Substitutions in a nanobody designed against ENPP4

The target is ENPP4 (UniProt Q9Y6X5).

Target sequence: LPPKLLLVSFDGFRADYLKNYEFPHLQNFIKEGVLVEHVKNVFITKTFPNHYSIVTGLYEESHGIVANSMYDAVTKKHFSDSNDKDPFWWNEAVPIWVTNQLQENRSSAAAMWPGTDVPIHDTISSYFMNYNSSVSFEERLNNITMWLNNSNPPVTFATLYWEEPDASGHKYGPEDKENMSRVLKKIDDLIGDLVQRLKMLGLWENLNVIITSDHGMTQCSQDRLINLDSCIDHSYYTLIDLSPVAAILPKINRTEVYNKLKNCSPHMNVYLKEDIPNRFYYQHNDRIQPIILVADEGWTIVLNESSQKLGDHGYDNSLPSMHPFLAAHGPAFHKGYKHSTINIVDIYPMMCHILGLKPHPNNGTFGHTKCLLVDQWCI

Starting nanobody sequence: EVQLVESGGGVVQPGRSLRLSCAASGFTFSRYSMHWVRQAPGKGLEWIGNIYHSGSTYYNPSLKSLVTISRDDSTNTLYLQMNSLRAEDTAIYYCARDYWGEARTSFFDYWGKGTLVTVSS

The predicted pose of the binder on its target:
Amino acid sequence: LPPKLLLVSFDGFRADYLKNYEFPHLQNFIKEGVLVEHVKNVFITKTFPNHYSIVTGLYEESHGIVANSMYDAVTKKHFSDSNDKDPFWWNEAVPIWVTNQLQENRSSAAAMWPGTDVPIHDTISSYFMNYNSSVSFEERLNNITMWLNNSNPPVTFATLYWEEPDASGHKYGPEDKENMSRVLKKIDDLIGDLVQRLKMLGLWENLNVIITSDHGMTQCSQDRLINLDSCIDHSYYTLIDLSPVAAILPKINRTEVYNKLKNCSPHMNVYLKEDIPNRFYYQHNDRIQPIILVADEGWTIVLNESSQKLGDHGYDNSLPSMHPFLAAHGPAFHKGYKHSTINIVDIYPMMCHILGLKPHPNNGTFGHTKCLLVDQWCI
Amino acid sequence: EVQLVESGGGVVQPGRSLRLSCAASGFTFSRYSMHWVRQAPGKGLEWIGNIYHSGSTYYNPSLKSLVTISRDDSTNTLYLQMNSLRAEDTAIYYCARDYWGEARTSFFDYWGKGTLVTVSS
């Protein structure tokens, strides 16, 4: 039987939610599998970049999805949540579902994972759903399980994406214990439904399941605003992205724009592209703008107005508040094993190993995840 | 302070055209991508399309041939031109301001109150 893998993401699931809230279903999943307590994600700590990093093993500068809002100066193309389907954006890397379904007698399925409704290198997921946030978790799960159970050639790699707790984290902030407790209980129930459905369909014993997320969430406040319009006339630049990492395309001399911005706020770092810290691995792509502004944790860059968000993400990837977790269960994984930290790019070579795929060149280190796997010597 | 006010709705016969307007105030309109969204009776929200500050437009594929979005930055006004209207186009039509750098939240940070379009013979 070919190995099978289901990769599930709950967007914006901060690692320490596991310690601070009750998750009976997820804890039972972990008890019979593995947990990685912190996953160090890629900078910037936003949804599209980190989901693509999981499935390519690449830093953002290498896979080309460098933010949720992008502009390509060569082609004059725009990218955003409402305009994410042009293959141009996605073609700088090969995601694992493409590699998987190009193997003999294999197919891939996707329920809403970013990029899976796009033909990447002229190859779209064998079974997929066009993105639609109104589709319930139950319907996404029904489609995935139907495809895992009834497809020829068999589906060996599947993805499932859910928008929470990210949406609620933005709305309430992670410090709102009452609302976040309610939201996270619902998510735990969905995990219970997932496991129960897989058991009922006879998939559970032979399916490897990874439950992870792309980033965490930090609390925001109207007391922590950086008003960009107070520092620089908006006519001097084109704004490509705003907060917490603003992407600035100068309309005048770049050094002049930099000088107007560099002392704007003590709560914001201003980088010329070549001066972006090397530890971000966020420099070598034309989609990264000539100047970026990086707000301190919990600070919001605004355009002379209040902010609607009570929680946000996108900050420095060294911040624990930006880190998700990873849990896994299945025949490839140990039972009852906990691991402290991996890099999000390490997930890709681990998945390739589980599926028997040759990974493309990537930034992940297989050795970081080998202790999770039953077929590896762990030292 | 940020306000979006739609107008131009009403009763229209099938096959006709209609242009909706959205007057924006309280922010620098020319810097933002703007969206049109509609909600038919008893249905969920349906995204129609957007227009970037550059003038570039993108549309829901199911509606692409039927609608045109434009903007006039000198009057802070967003427009939706609808052609060949059908009974199924009956809905409340909203304009909305794009939410910088968000993905998959379906959250626009400011919405208008909507304008009703009824397509009936």

Every structure and binding outcome described here comes from computation rather than experiment.

Trial 1 changes the nanobody's Ser33 to Ala in CDR1 and Tyr99 to Ile in CDR3, and ranks about the same as the start. Position 33 has no lasting contact in either form. Tyr99 rests against target Lys309, whereas Ile99 finds no steady partner, and binder Glu102 also stops leaning on that lysine. These losses appear to cost little. The starting design remains the template, the best design so far, on which the next trial is built.

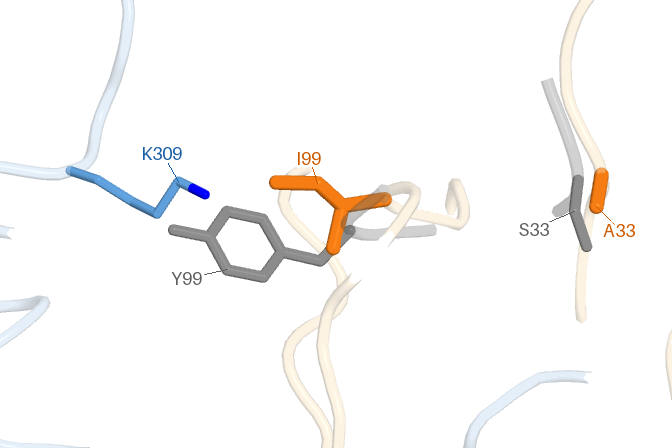
Tyr99 to Ile and Ser33 to Ala with target Lys309, showing old side chains in gray, new ones in orange and target residues in blue. Here and below, any dashes link polar atoms that lie close in one sampled model; the text counts only contacts that most of the models share.

Trial 2 pairs Ser33 to Ala with Tyr99 to Phe, and predicted affinity increases slightly. Phe drops the hydroxyl but keeps a ring against target Lys309. Ala33 has no steady contact, and binder Tyr32 loses its hydrogen bond to target Glu305. Only position 99 differs from trial 1, suggesting that a ring suits the lysine's aliphatic stem a little better than a branched chain does. Both substitutions enter the template.

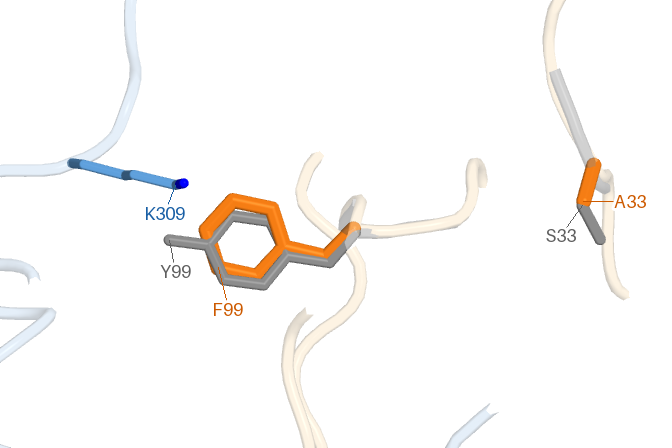
Tyr99 to Phe and Ser33 to Ala, with target Lys309.

Trial 3, His35 to Tyr in CDR1 with Phe99 to Tyr, ranks worse. His35 only grazes target Ser82, while the longer Tyr35 lies against it and hydrogen bonds to both it and target Ser80. Tyr99 stays on target Lys309. The added contacts do not explain the decline, and the template stands.

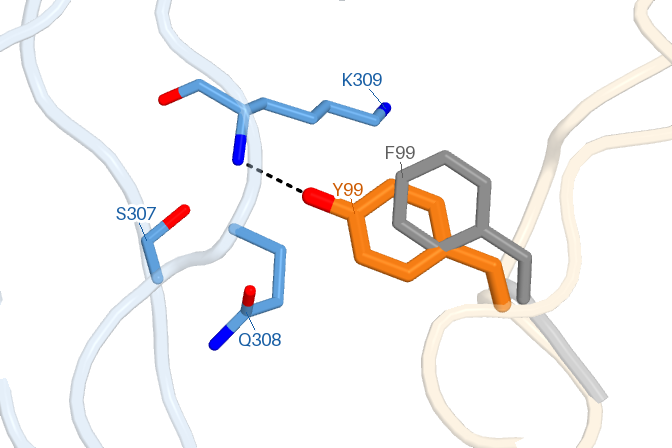
Phe99 to Tyr beside target Ser307, Gln308 and Lys309.

In trial 4, Phe99 to Tyr and Ala103 to Pro leave predicted affinity about level. In CDR3, Pro103 keeps alanine's contacts with target Thr47, Phe48 and Asn68 and adds target Asp81, while Tyr99 shifts to target Leu242. The backbone of binder Gly101 loses its hydrogen bonds to target Lys46 and Asn68, but binder Glu102 picks up contacts with both, perhaps in compensation. Neither substitution is kept.

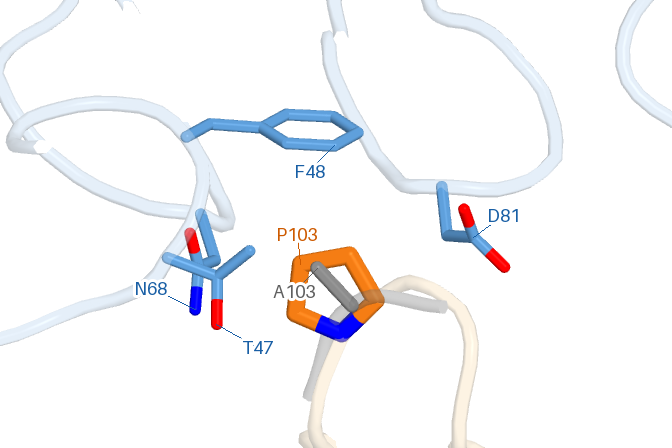
Ala103 to Pro among target Thr47, Phe48, Asn68 and Asp81.

Trial 5 combines Ala33 to His with Phe99 to Tyr and is probably a poorer predicted binder. His33 still finds no steady partner, and Tyr99 touches target His170 as well as Lys309. Elsewhere, binder Ser54 loses its hydrogen bond to target His78 and binder Ala103 leaves target Thr47, which may outweigh gains such as a hydrogen bond from binder Tyr58 to target Asn83. The template is unchanged.

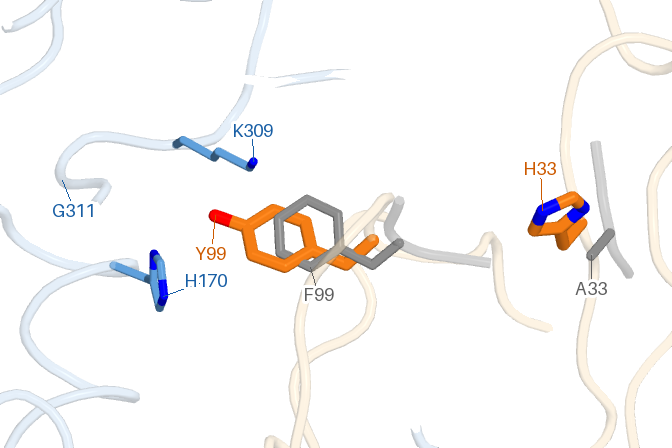
Phe99 to Tyr and Ala33 to His, with target His170, Lys309 and Gly311.

Phe99 to Tyr with Ala103 to Gly, in trial 6, makes little difference to the ranking. Without its methyl group, residue 103 only skims target Thr47, Phe48 and Asn68, while the ring at 99 stays on target Lys309. Target Asp81 trades a hydrogen bond with the backbone of binder Arg104 for one with binder Ser106. The methyl seems dispensable here, but the pair is not adopted.

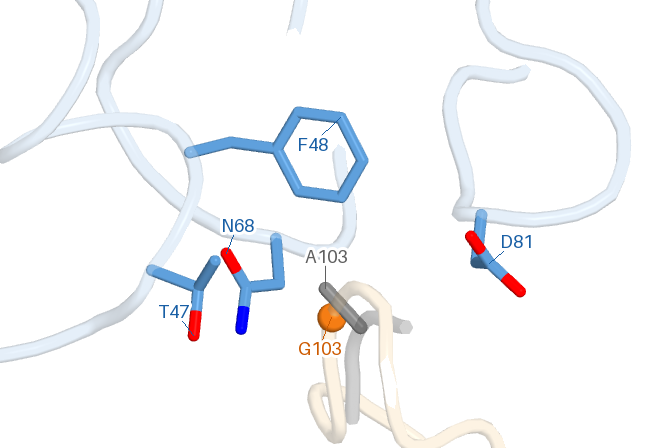
Ala103 to Gly near target Thr47, Phe48, Asn68 and Asp81.

Trial 7 makes His53 to Ser in CDR2 along with Phe99 to Tyr, and is predicted to strengthen binding. Neither residue at 53 holds a contact, while Tyr99 now lies against target Leu242 as well as Lys309. That broader footing may help, though Tyr99 brings no gain with its earlier partners, so an indirect effect of Ser53 is also plausible. Both go into the template.

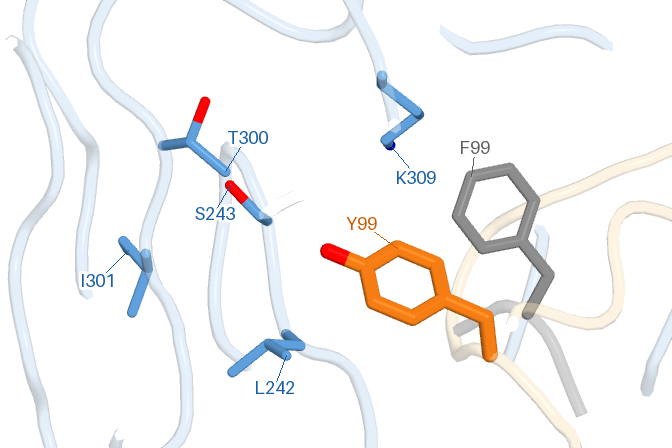
Phe99 to Tyr with target Leu242, Ser243, Thr300, Ile301 and Lys309.

Trial 8 brings Ser53 to Pro, Ser54 to Thr and Gly55 to Asp in CDR2, plus Asp98 to His in CDR3, and ranks better. Thr54 preserves the hydrogen bond to target His78, positions 53 and 55 still lack steady contacts, and His98 just reaches target Ser80. Binder Tyr52 gains a hydrogen bond to target Asn83. The altered loop may present that tyrosine better, but no single substitution can be credited. All four are carried forward.

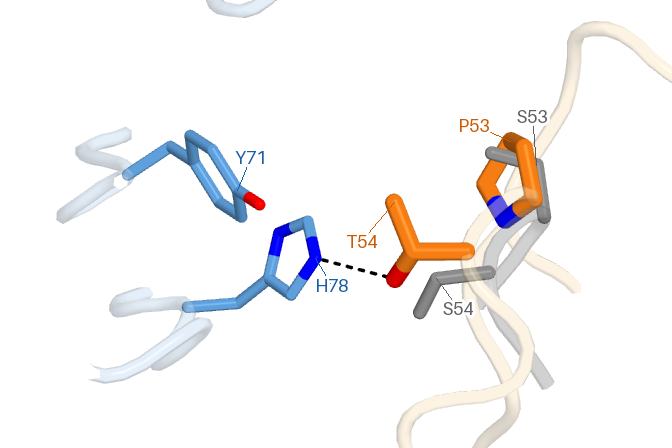
Ser54 to Thr and Ser53 to Pro, with target Tyr71 and His78.

With Gly101 to Gln and Glu102 to Lys in CDR3, trial 9 is a poorer predicted binder. The Gly101 backbone hydrogen bonds to target Lys46, Asn68 and Asp241, whereas Gln101 turns to target Ser307 and Lys309. Reversing the charge at 102 removes the salt bridge to target Lys309 and leaves only a glancing contact with target Asp81. Either the lost backbone fit or the lost charge pair could be responsible, and the template keeps Gly101 and Glu102.

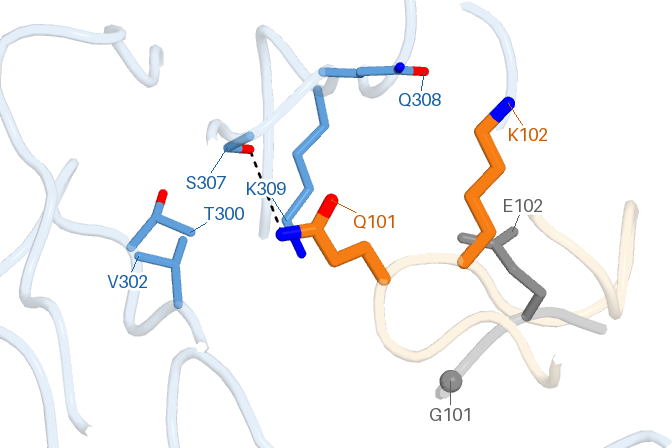
Gly101 to Gln and Glu102 to Lys, with the old binder laid onto the new pose, near target Thr300, Val302, Ser307, Gln308 and Lys309.

Trial 10 changes Ser30 to Asp in CDR1 and Pro53 to His, and predicted affinity increases. Neither old residue has a steady partner. Now Asp30 hydrogen bonds to target His234, and His53 to the backbone of target Leu239. Binder Thr28, Arg31 and Tyr32 also gain contacts with target Asp229, Leu239 and Glu305, respectively. His53 makes no such bond in the starting design, so its reach probably depends on its surroundings. This becomes the template.

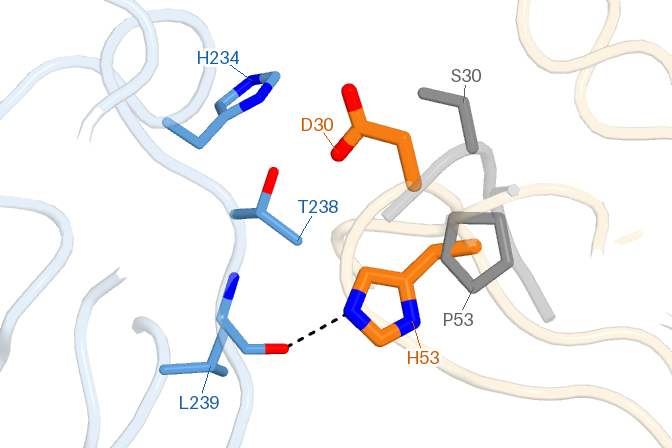
Pro53 to His and Ser30 to Asp beside target His234, Thr238 and Leu239.

Trial 11, Ser106 to Lys in CDR3, ranks level with the template. Ser106 has no lasting contact at this stage, and the lysine merely brushes target Asp81 without forming a salt bridge. The contacts just gained by binder Thr28, Arg31 and Tyr32 disappear, which suggests that they count for little. Ser106 stays.

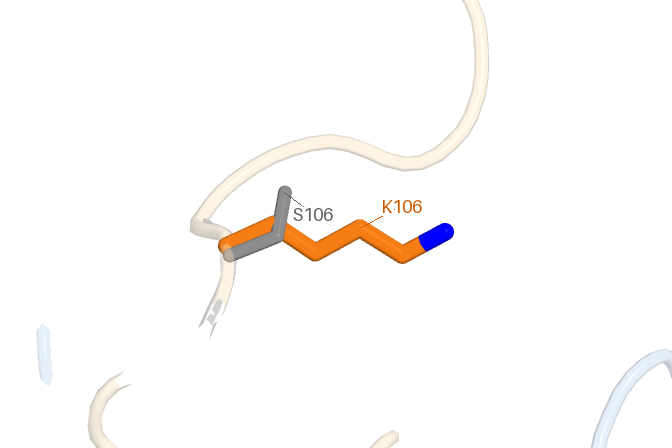
Ser106 to Lys, with no target residue close enough to be drawn.

Phe107 to Ser, also in CDR3, leaves predicted binding essentially unchanged in trial 12. A ring lying against target Asp81 and Ser82 gives way to a hydroxyl that hydrogen bonds to the aspartate, and framework Trp47 of the binder regains contact with target Ser82. This polar patch apparently accepts either arrangement. The substitution is not taken up.

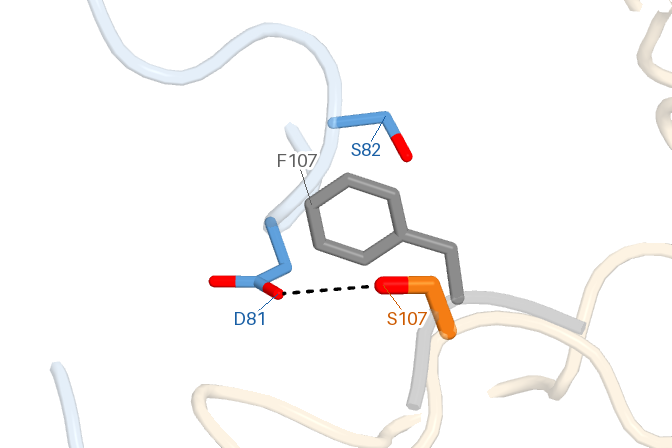
Phe107 to Ser next to target Asp81 and Ser82.

Trial 13 makes Arg31 to Leu, Tyr52 to Val and Thr105 to Leu, one in each CDR, and ranks far worse. Leu31 still meets target His234 and Leu303 but no longer Leu239, and Leu105 keeps threonine's contact with target Ala167. Val52 retains target His78 but, being short and nonpolar, cannot make tyrosine's hydrogen bonds to target Ser80 and Asn83. Binder Asn50 loses its bond to that asparagine too. The CDR2 losses are a likely cause, although this trial cannot separate the substitutions, and all are dropped.

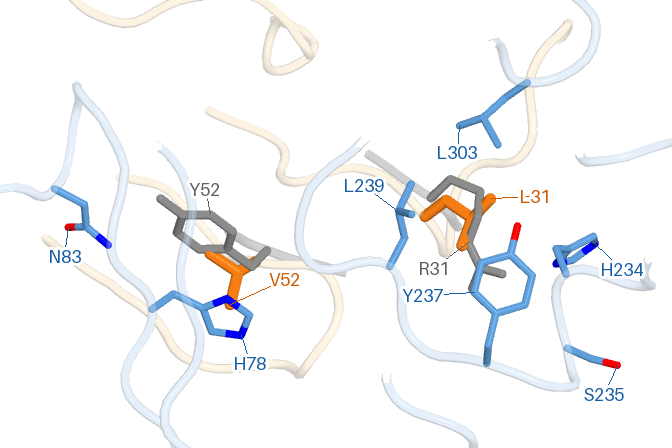
Arg31 to Leu and Tyr52 to Val, with target residues including His78, Asn83, His234, Leu239 and Leu303.

In trial 14, Thr54 to Asp with Tyr99 to Ile ranks about the same. Asp54 keeps both the hydrogen bond and the close contact with target His78 but lets go of target Tyr71. Tyr99 only grazes target Lys309 in this template, so Ile99, with no steady contact, probably gives up little. The template is retained.

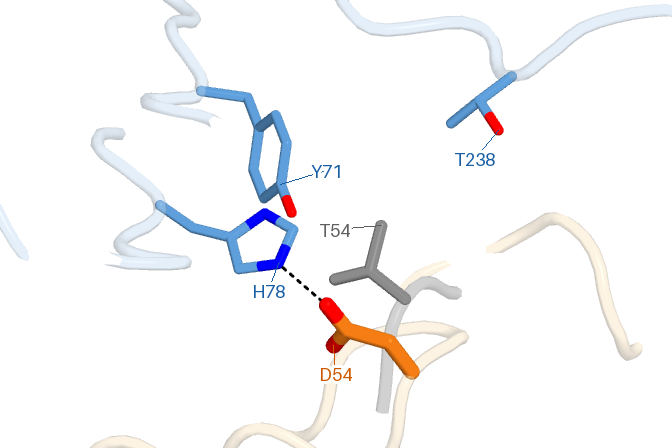
Thr54 to Asp with target Tyr71, His78 and Thr238.

Trial 15 joins Thr54 to Asp with Phe107 to Ser and is a slightly better predicted binder. Asp54 again holds target His78 while leaving Tyr71, and Ser107 replaces the ring's contacts with a hydrogen bond to target Asp81. Binder Trp47, Trp100 and Gly101 recover contacts with target Ser82, Leu303 and Lys46, respectively, while binder Thr28 and Asp30 lose their hydrogen bonds. Neither substitution brings a gain in its earlier trial, so the small benefit may depend on the combination. Both enter the template.

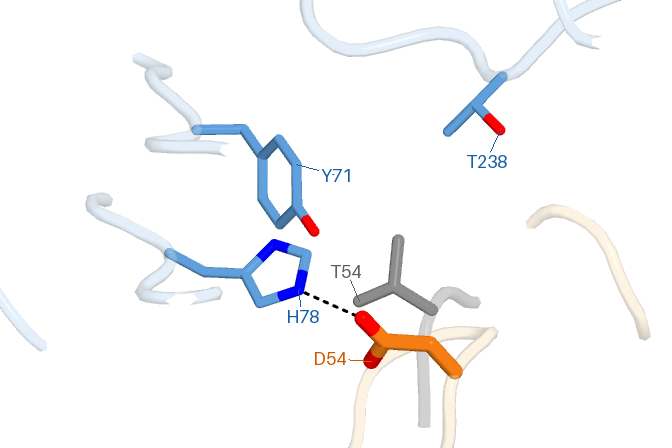
Thr54 to Asp near target Tyr71, His78 and Thr238.

Trial 16 changes only Tyr52 to Leu, and predicted affinity decreases sharply. Leucine still sits against target His78, but the hydrogen bonds to target Ser80 and Asn83 vanish, as does the one from binder Asn50 to target Asn83. This repeats the pattern of trial 13 with position 52 isolated. Hydrophobic bulk seems insufficient where tyrosine offers both a ring for the histidine and a hydroxyl for the polar loop beyond it. Tyr52 is kept.

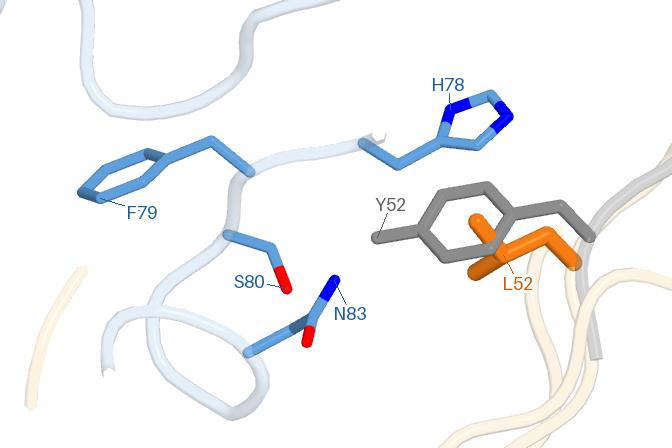
Tyr52 to Leu beside target His78, Phe79, Ser80 and Asn83.

Tyr52 to His and Arg104 to Asn, in trial 17, are predicted to weaken binding. His52 touches and hydrogen bonds to target His78 but lacks the bonds to target Ser80 and Asn83. In CDR3, Asn104 stays against target Phe48, Tyr131 and Tyr161, yet a neutral amide cannot replace arginine's salt bridges to target Asp81 and Asp84. Both losses may contribute, and neither substitution is kept.

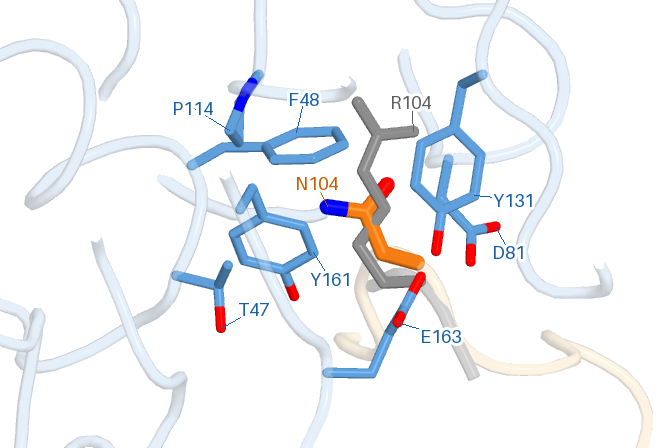
Arg104 to Asn among target residues including Phe48, Asp81, Tyr131, Tyr161 and Glu163.

Trial 18 makes Asp30 to His, Asp54 to Thr and Ser107 to Phe, and ranks worse. His30 lies against target His234, which Asp30 now only brushes, and Thr54 regains target Tyr71. Phe107 touches target Asp81 without serine's hydrogen bond. The contacts that binder Trp47, Trp100 and Gly101 recover in trial 15 are lost again, so undoing that trial may explain part of the decline. The share due to His30 is unclear, and the template stands.

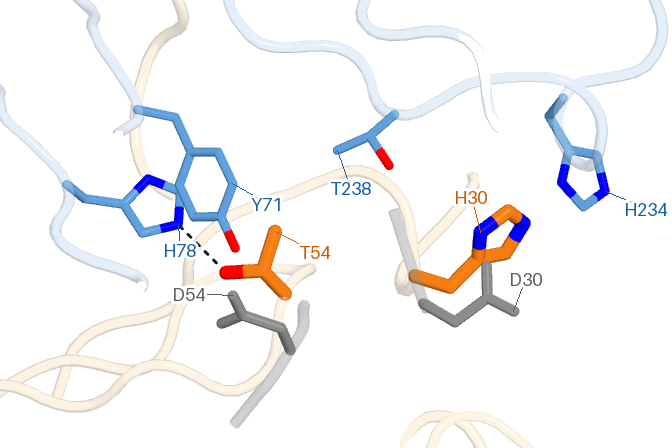
Asp54 to Thr and Asp30 to His, with target Tyr71, His78, His234 and Thr238.

The best design overall is that of trial 15, which ranks far better than the start and has a confidently predicted interface. It carries Ser30 to Asp, Ser33 to Ala, Ser54 to Asp, Gly55 to Asp, Asp98 to His and Phe107 to Ser, with His53 and Tyr99 back as they began.

Final sequence: EVQLVESGGGVVQPGRSLRLSCAASGFTFDRYAMHWVRQAPGKGLEWIGNIYHDDSTYYNPSLKSLVTISRDDSTNTLYLQMNSLRAEDTAIYYCARHYWGEARTSSFDYWGKGTLVTVSS

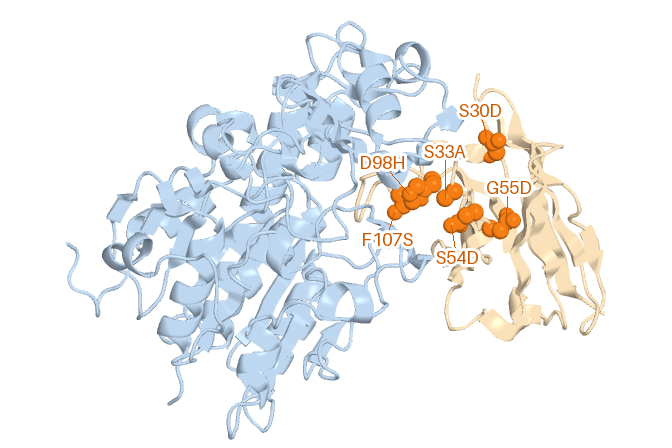
The whole final complex, with the target in pale blue, the binder in pale orange and side chains that differ from the start as orange spheres.

The predictions most clearly favor tyrosine at binder position 52, lying against target His78 and hydrogen bonding to target Ser80 and Asn83. In CDR3 they favor keeping Gly101, whose backbone bonds to target Lys46, Asn68 and Asp241, an acid at 102 opposite target Lys309, and Arg104, which spans an aromatic patch to reach target Asp81 and Asp84. The evidence for those three comes from paired substitutions. Binder Trp100 covers target Leu239, Leu242 and Leu303 but is never varied, and binder Arg31 pairs with target Asp229 but is never varied alone.

Around this core, the predicted gains come from combinations, which leave Asp30 and His53 near the target stretch from His234 to Leu239, a hydrogen-bonding Asp54 on target His78 and a small polar Ser107 on target Asp81. Binder positions 99, 103 and 106 look tolerant, with at most a mild preference for a ring at 99. The predictions argue against an aliphatic residue at 52, against enlarging 101 while reversing the charge at 102, and against assuming that extra contacts, such as those of binder Tyr35, make a better design.